Design review of a minibinder against FlgN

The starting design was a 92-residue minibinder with four helices, set against a helical face of the FlgN protein from Symmachiella. All structures and outcomes here were predicted by a model, and none was tested experimentally.

Target sequence: METAKPQDNELLEHLESLERSLDVPLVPGELGQWLETVQSELESTVRVLRTCIESKHSKEFQQIGSEDPGLFGRVREMQQTDQENLQRSAVLLAKLAKLKPLADAVGADEKQLEKPIENVVKHGLEFVTEVRKQETVIDTWLLEAYDRDRGVGD

Starting binder: MSRYRRGPPAPRKERKRLAKKYIKHLEKQLKALKKGDISDEEYEKYEKVFKKVAAALLGMDPEEVEEMFSGKLTEEQLESLIRATKSYLEVL

A model of the two together, with the target as the first chain:
């Protein structure tokens, strides 16, 4: 996809930045910094996500439901997905909070941290994917609601 | 007929309440560890409540809770969890 409006793409830019931080190769001696960077990017992304949920998504859900009451079930599903994505982020924050002190300790056993960090990468990339998917799903149903309201196929 | 509850995510007020409660229990446990006079029985009481609140806030089933919080958390881990939960509370 080419350019997006600056205001409309803030969430996508944060998701891309978080994704890049998760893809950085783990270098011995740098696990603490790696975890700190991922934690910071996740916190920033979650702030933007919450703002989108309370403003952008809330307005879009109102528009979908008002244009086509038959889509109320879809709106509820999308609302639930937003909350599930926030919950994914809370679990990730907890995982990172538990691991960072271990990585920062003098004489940290970096080999024992490899599996937990792989788990963070997997779930972090899943979070990015699910948030992107939700944006696409919302756009799809918004367009569907407008098409039905416009009386296409008279 | 068995009781079945399929719920949407808790209201924002309830999620904020749970996050604040989680922070309070983590802070209690941290204070007790710093004083160094907590009995095993008292620690288990704090741990039981803390795990319940964490499960409710994080949406974890009992197996996930036991895995994430297996063993005693260090003071550094408790401090780190408190900071992370406060950060999450700011976006709730």
């Amino acid at each position: 996809m080419e350019t997006a409006k600056p205001q409309d793409n803030e969430l996508l830019e944060h998701l891309e930045s978080l994704e890049r931080s998760l893809d950085v190769p783990l270098v011995p001696g740098e696990l603490g910094q790696w975890l700190e960077t991922v934690q910071s990017e996740l916190e920033s992304t979650v702030r933007v996500l919450r703002t989108c949920i309370e403003s952008k998504h809330s307005k879009e859900f109102q528009q979908i439901g008002s244009e086509d009451p038959g889509l109320f079930g879809r709106v509820r599903e999308m609302q639930q997905t937003d909350q599930e994505n926030l919950q994914r982020s809370a679990v990730l924050l907890a995982k990172l909070a538990k691991l960072k002190p271990l990585a920062d300790a003098v004489g940290a056993d970096e080999k024992q941290l490899e599996k937990p960090i792989e788990n963070v990468v997997k779930h972090g990339l899943e979070f990015v994917t699910e948030v992107r998917k939700q944006e696409t799903v919302i756009d799809t149903w918004l367009l569907e609601a407008y098409d039905r309201d416009r009386g296409v196929g008279d | 007929m068995s009781r079945y509850r399929r719920g949407p995510p808790a209201p924002r007020k309830e999620r904020k309440r749970l996050a604040k409660k989680y922070i309070k229990h983590l802070e209690k446990q941290l204070k007790a560890l710093k004083k160094g006079d907590i009995s095993d029985e008292e620690y288990e009481k704090y741990e039981k409540v803390f795990k319940k609140v964490a499960a409710a806030l994080l949406g974890m089933d009992p197996e996930e809770v036991e895995e994430m919080f297996s063993g005693k958390l260090t003071e550094e881990q408790l401090e780190s969890l408190i900071r992370a939960t406060k950060s999450y509370l700011e976006v709730l």

Binder L58, M68, L81 and Y88 covered the target stretch around A90, A94 and A97. At one end, binder E76, Q77 and S80 lay against target P101, while M68 and Q77 hydrogen-bonded to target K98. At the other, binder P9 and R15 met target Q83, and the L57 backbone bonded to target Q87. Binder S87 and V91 reached a second target helix bearing E43, V46, R47 and R50. This design was the first baseline, and each change below is to the binder.

Candidate 1. Where G59T, F69Y and S87K were made, predicted affinity slipped. Loop residue G59 had grazed target Q87, F69 in helix 3 had grazed target K98, and S87 in helix 4 had hydrogen-bonded to target E43. Lysine might have paired with that glutamate, but the model found no reliable placement, and the three effects could not be separated.

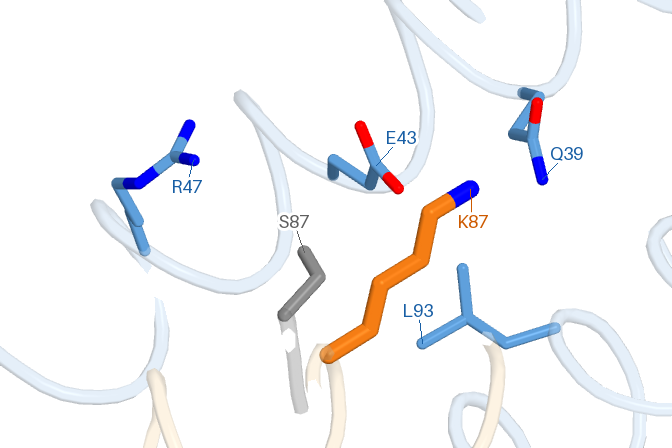
S87K overlaid on the baseline pose near target E43 and R47, with the old side chain gray, the new one orange and target residues blue. Throughout, dashed lines are the polar contacts of just the one model drawn; a bond that most other predictions lack is treated as absent in the text.

Candidate 2. Predicted binding with Y88R worsened sharply. The helix 4 tyrosine had rested on target A90, and the arginine variant had no dependable pose. An alanine offers a small nonpolar surface, which probably suited a flat ring better than a flexible, charged chain.

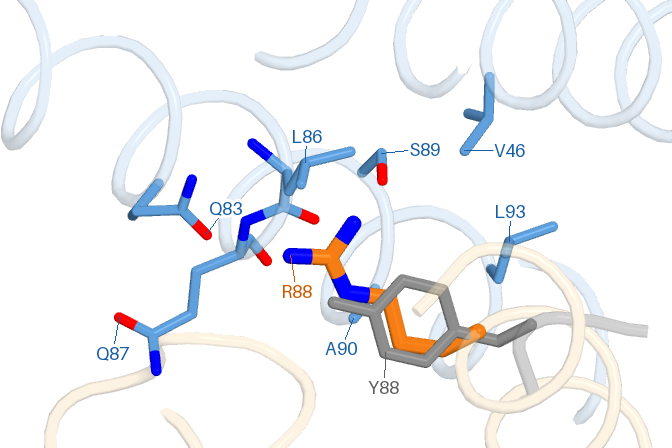
Y88R overlaid on the baseline pose near target L86, A90 and L93.

Candidate 3. Per the model, binding after P9H, Q77N and Y88H moved far below the baseline. The changes altered the contacts with target Q83, with K98 and P101, and with A90, respectively. Asparagine has less reach than glutamine, and histidine is more polar than either residue it replaced, but with the pose uncertain, no single cause emerged.

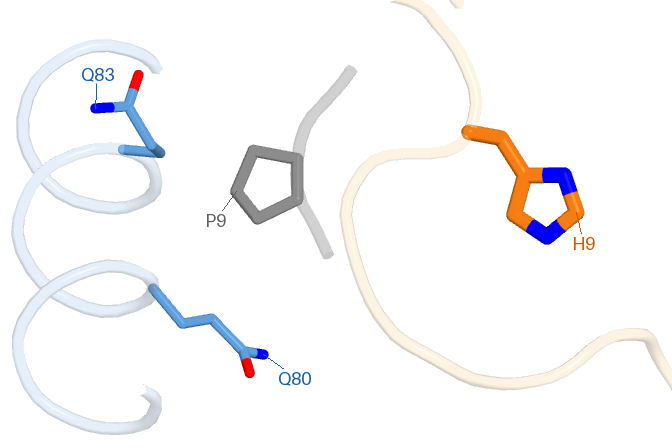
P9H overlaid on the baseline pose near target Q80 and Q83.

Candidate 4. For A56S, computed binding was lower. The helix 2 alanine had only brushed target Q87, and serine made no lasting contact. The binder shifted, and its V91 stopped packing against target R50. Serine favors helices less than alanine does, so the effect may have passed through the binder's own structure.

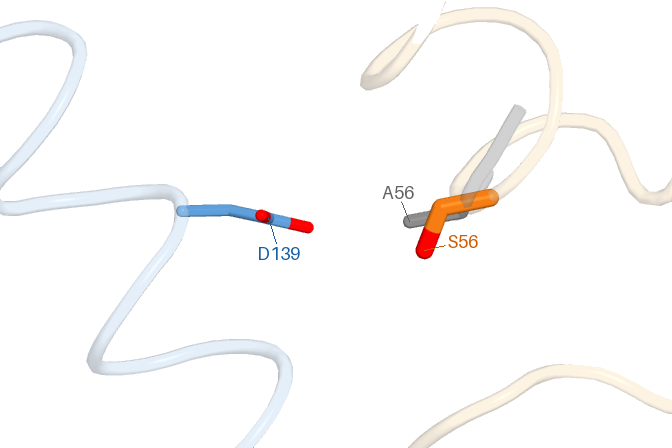
A56S near target D139, with the old binder overlaid on the new pose.

Candidate 5. Incorporating L58I was predicted to reduce affinity greatly. The helix 2 leucine had packed against target A90, and the isoleucine variant could not be placed with confidence. The two are equally large and similarly hydrophobic, which suggested that shape mattered: isoleucine branches next to the backbone.

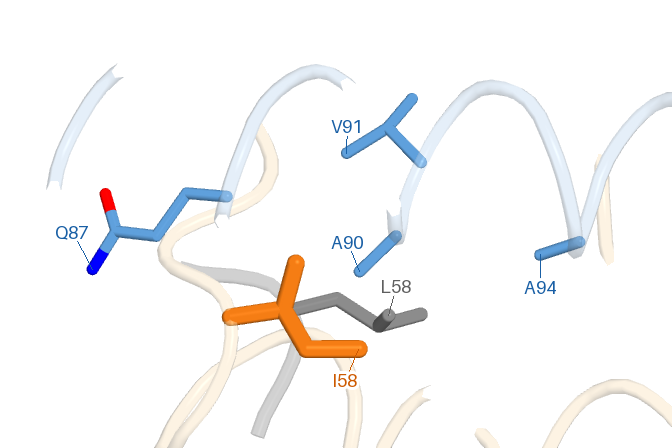
L58I beside target Q87, A90, V91 and A94.

Candidate 6. Modelled binding by the P9E, L58H and Y88H variant trailed the baseline by a wide margin, with no trustworthy pose. P9 had lain on target Q83, while L58 and Y88 had shared target A90. Two polar rings around that alanine were plausibly a poor match, though the loss of proline could also have contributed.

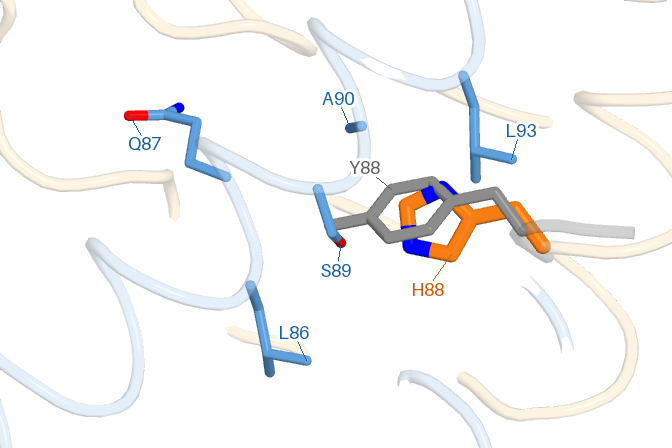
Y88H overlaid on the baseline pose near target L86, A90 and L93.

Candidate 7. Where R15Y was made, expected affinity fell steeply. The helix 1 arginine had hydrogen-bonded to target Q83, and the tyrosine variant had no well-defined placement. A rigid ring with one hydroxyl probably could not stand in for arginine's flexible reach and multiple donors.

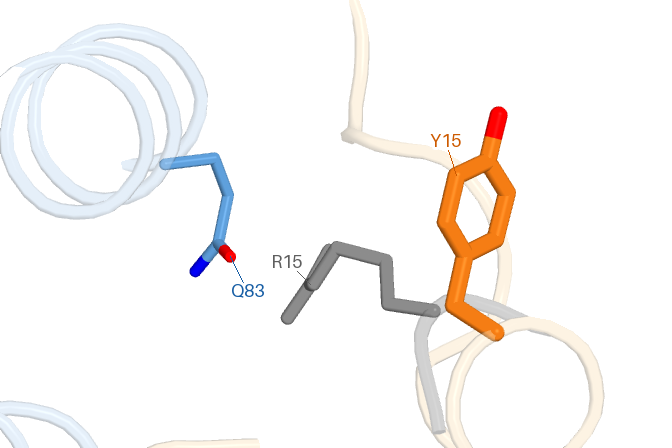
R15Y overlaid on the baseline pose near target Q83.

Candidate 8. Predicted binding with Q77G worsened. The helix 4 glutamine had bonded to the backbone of target K98 and leaned on target P101. Glycine has no side chain for either job and tends to loosen helices, which may explain why the pose became uncertain.

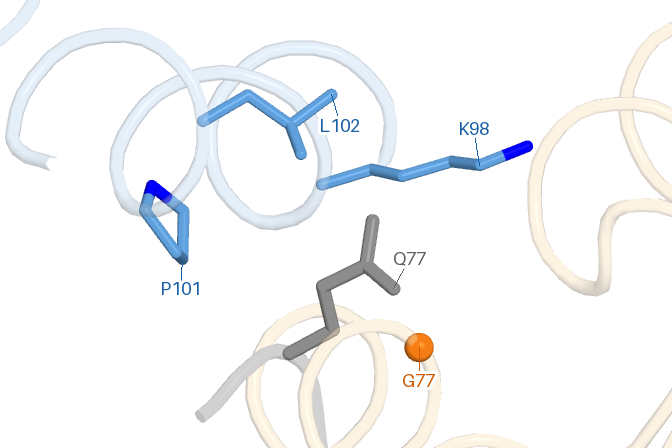
Q77G overlaid on the baseline pose near target K98, P101 and L102.

Candidate 9. Per the model, binding after M68F moved upward. The helix 3 methionine had packed against target A94 and K95 and made a backbone hydrogen bond with K98. Phenylalanine kept all of this and also packed against K98, its ring probably suiting the nonpolar stems of the lysines. Binder K16 came close to the like-charged target R50, but the candidate still became the baseline.

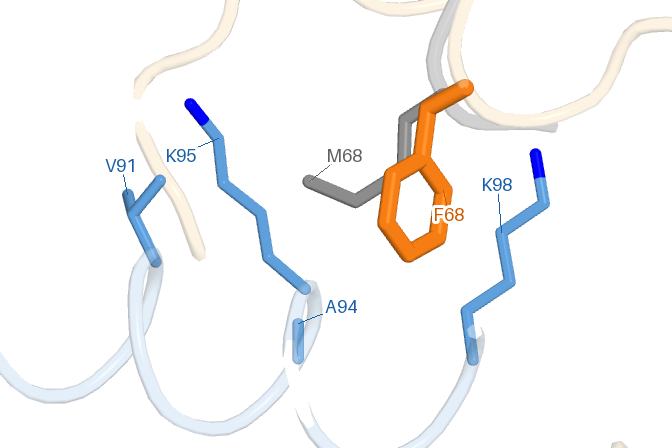
M68F beside target V91, A94, K95 and K98.

Candidate 10. For P9H, R15Q and S80P, computed binding was much lower. In the baseline, P9 lay on target Q83, E84 and Q87, R15 bonded to Q83, and S80 bonded to the target A97 backbone beside P101. The binder took a different pose, in which H9 and Q15 had no stable contacts and P80 only grazed target A90. Proline may have distorted helix 4, but it was not tried alone.

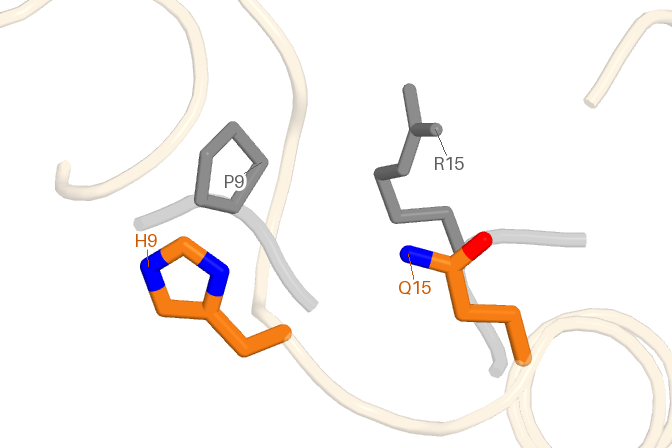
P9H and R15Q, with the old binder overlaid on the new pose and no target residue close enough to draw.

Candidate 11. Incorporating L58F was predicted to reduce affinity. Leucine had packed against target A90 and V91, and phenylalanine extended this to A94, while binder K16 no longer sat near target R50. Both differences looked helpful, so the contacts did not explain the loss.

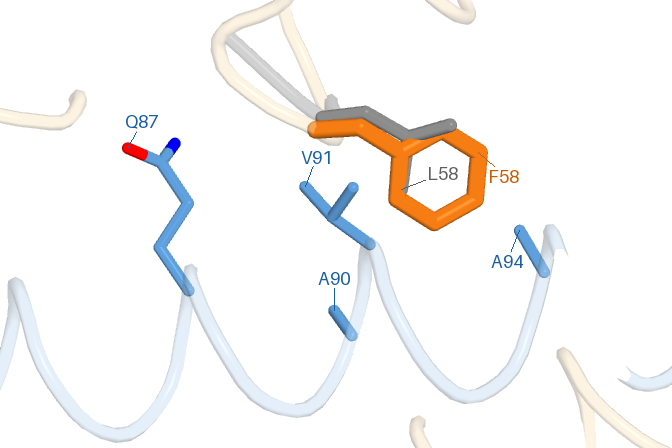
L58F beside target Q87, A90, V91 and A94.

Candidate 12. Modelled binding by the F68L, F69L and L92A variant fell well short of the baseline, and its placement was unreliable. F68 had covered target A94, K95 and K98, F69 had skimmed K98, and terminal L92 had made a backbone hydrogen bond with target R50. All three side chains shrank, so lost packing was a plausible shared cause.

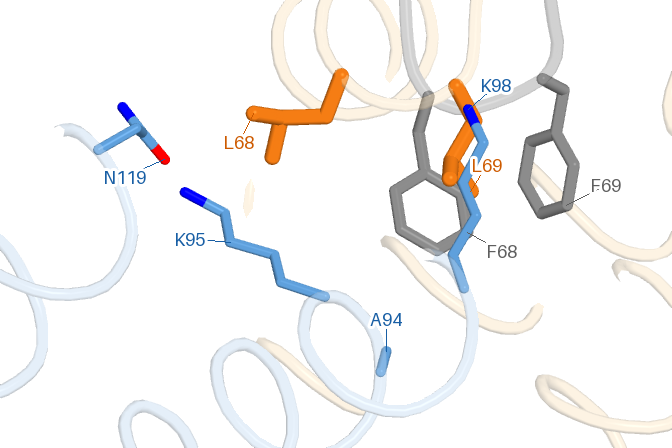
F68L and F69L overlaid on the baseline pose near target A94, K95 and K98.

Candidate 13. Where R6L, F68N and V91Q were made, predicted affinity dropped heavily. Loop residue R6 had scarcely met target Q87, but F68 had covered target A94, K95 and K98, and binder V91 had nestled against target V46, R47 and R50. No convincing pose remained. Putting amides at two nonpolar contacts was a likely cost, though neither was isolated.

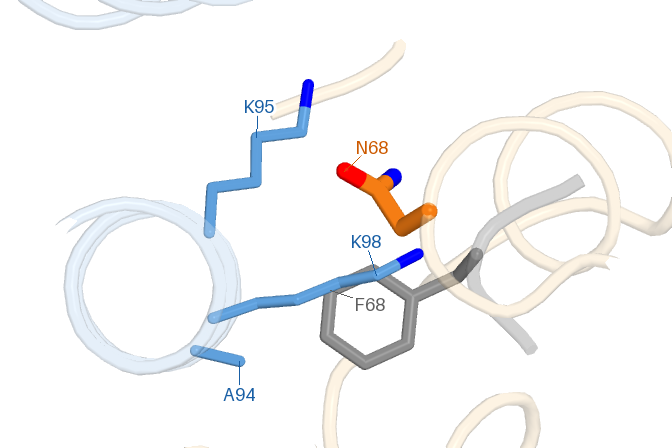
F68N overlaid on the baseline pose near target A94, K95 and K98.

Candidate 14. Predicted binding with E47L, F50Q and L58F improved greatly. Binder positions 47 and 50, in helix 2, made no sustained target contact before or after. F58 again added target A94 to A90 and V91. Binder K16 left the vicinity of target R50, and binder Y88 lost a contact with target L93. Since L58F alone had lowered predicted binding, the gain required one or both of the other changes, perhaps through repacking within the binder. All three were carried into the new baseline.

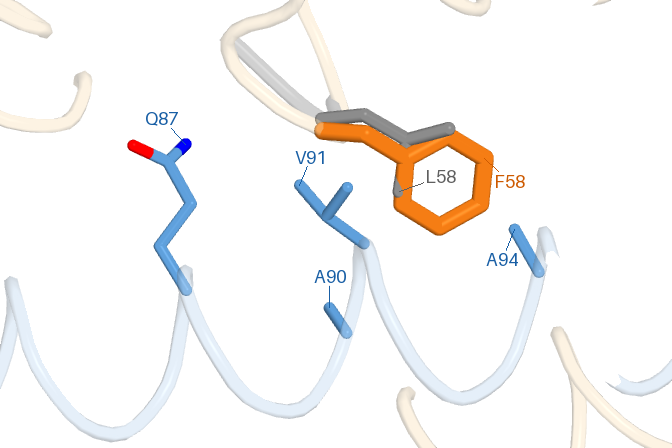
L58F beside target Q87, A90, V91 and A94.

Candidate 15. Per the model, binding after R6Q, L73M and E76R moved sharply downward. R6 had held no regular contact, loop residue L73 had packed against target K98, and E76 in helix 4 against target P101. Reversing a charge near K98 may have caused repulsion, but the unresolved pose and simultaneous changes left that open.

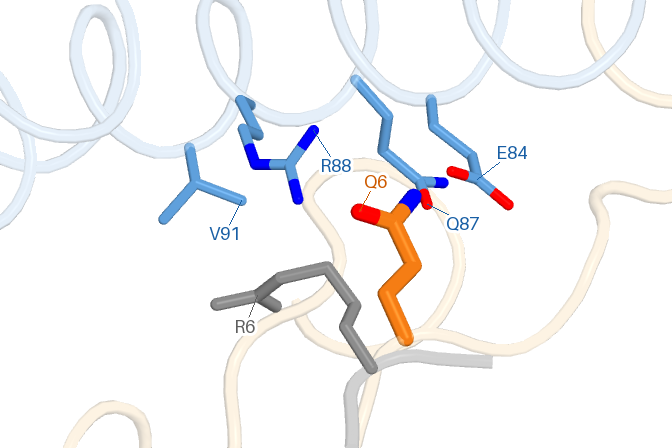
R6Q overlaid on the baseline pose near target E84, Q87 and R88.

Candidate 16. For R6V, F68D and Y88M, computed binding was far lower, with no secure pose. R6 had no regular partner, whereas F68 had covered target A94 and K98, and Y88 target A90. Aspartate might have attracted the target lysines, but losing both aromatic rings probably cost more than charge could supply.

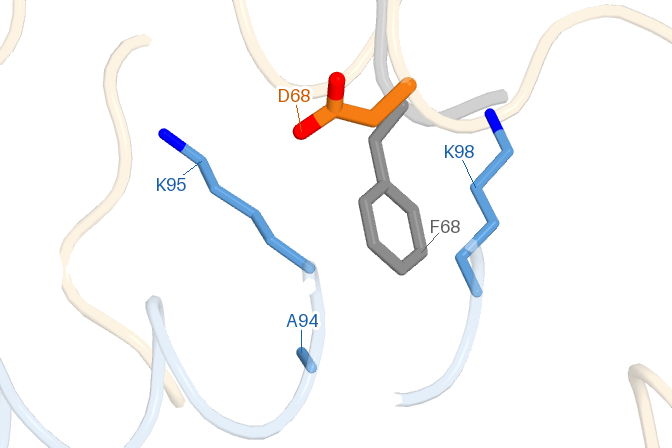
F68D overlaid on the baseline pose near target A94, K95 and K98.

Candidate 17. Incorporating F69A was predicted to reduce affinity markedly. Both side chains only grazed target K98, yet the binder shifted. Its R15 traded target Q83 for Q87, and its P9 lost target E84. New contacts from binder F58 to target Q87 and binder E64 to target K95 did not compensate. F69 probably supported the binder's fold from behind the interface.

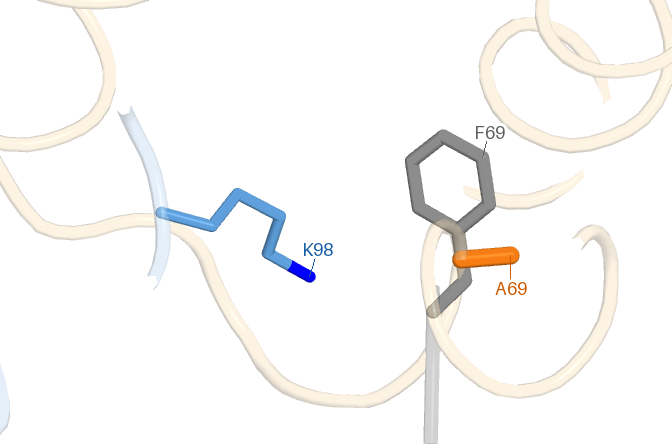
F69A beside target K98.

The best design overall was candidate 14, carrying E47L, F50Q, L58F and M68F. Its interface was modelled with confidence, and its predicted binding was far better than that of the start.

Final binder: MSRYRRGPPAPRKERKRLAKKYIKHLEKQLKALKKGDISDEEYEKYLKVQKKVAAALFGMDPEEVEEFFSGKLTEEQLESLIRATKSYLEVL

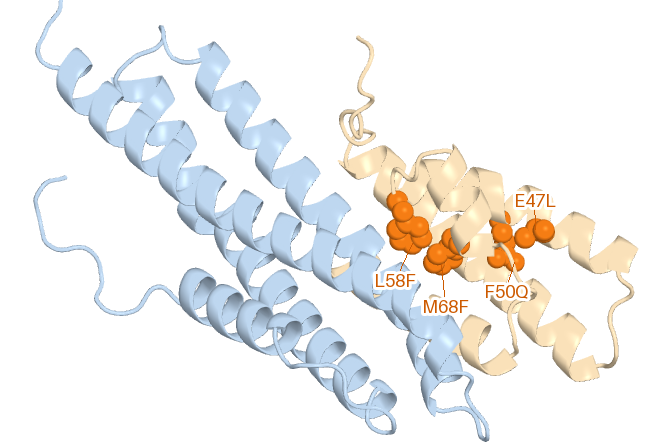
The final complex, with the target pale blue, the binder pale orange and the side chains that differ from the start as orange spheres.

The predictions favored nonpolar cover over target A90, V91, A94 and A97 and the stem of K98, supplied by binder F58, F68, L81 and Y88. Phenylalanine at binder position 68 helped on its own, whereas at 58 it was favored only in the combination with L47 and Q50. Around this core, they favored keeping binder R15 for target Q83, and Q77 for the target K98 backbone and P101. Binder P9, S80 and V91 and the salt bridge from binder E64 to target K95 also contributed contacts, though none was tested singly.

The predictions argued against arginine at binder position 88, isoleucine at 58 and, less directly, polar residues at 58 or 68. They also favored leaving binder A56 and F69 alone, since both appeared to steady the pose while making little contact with the target.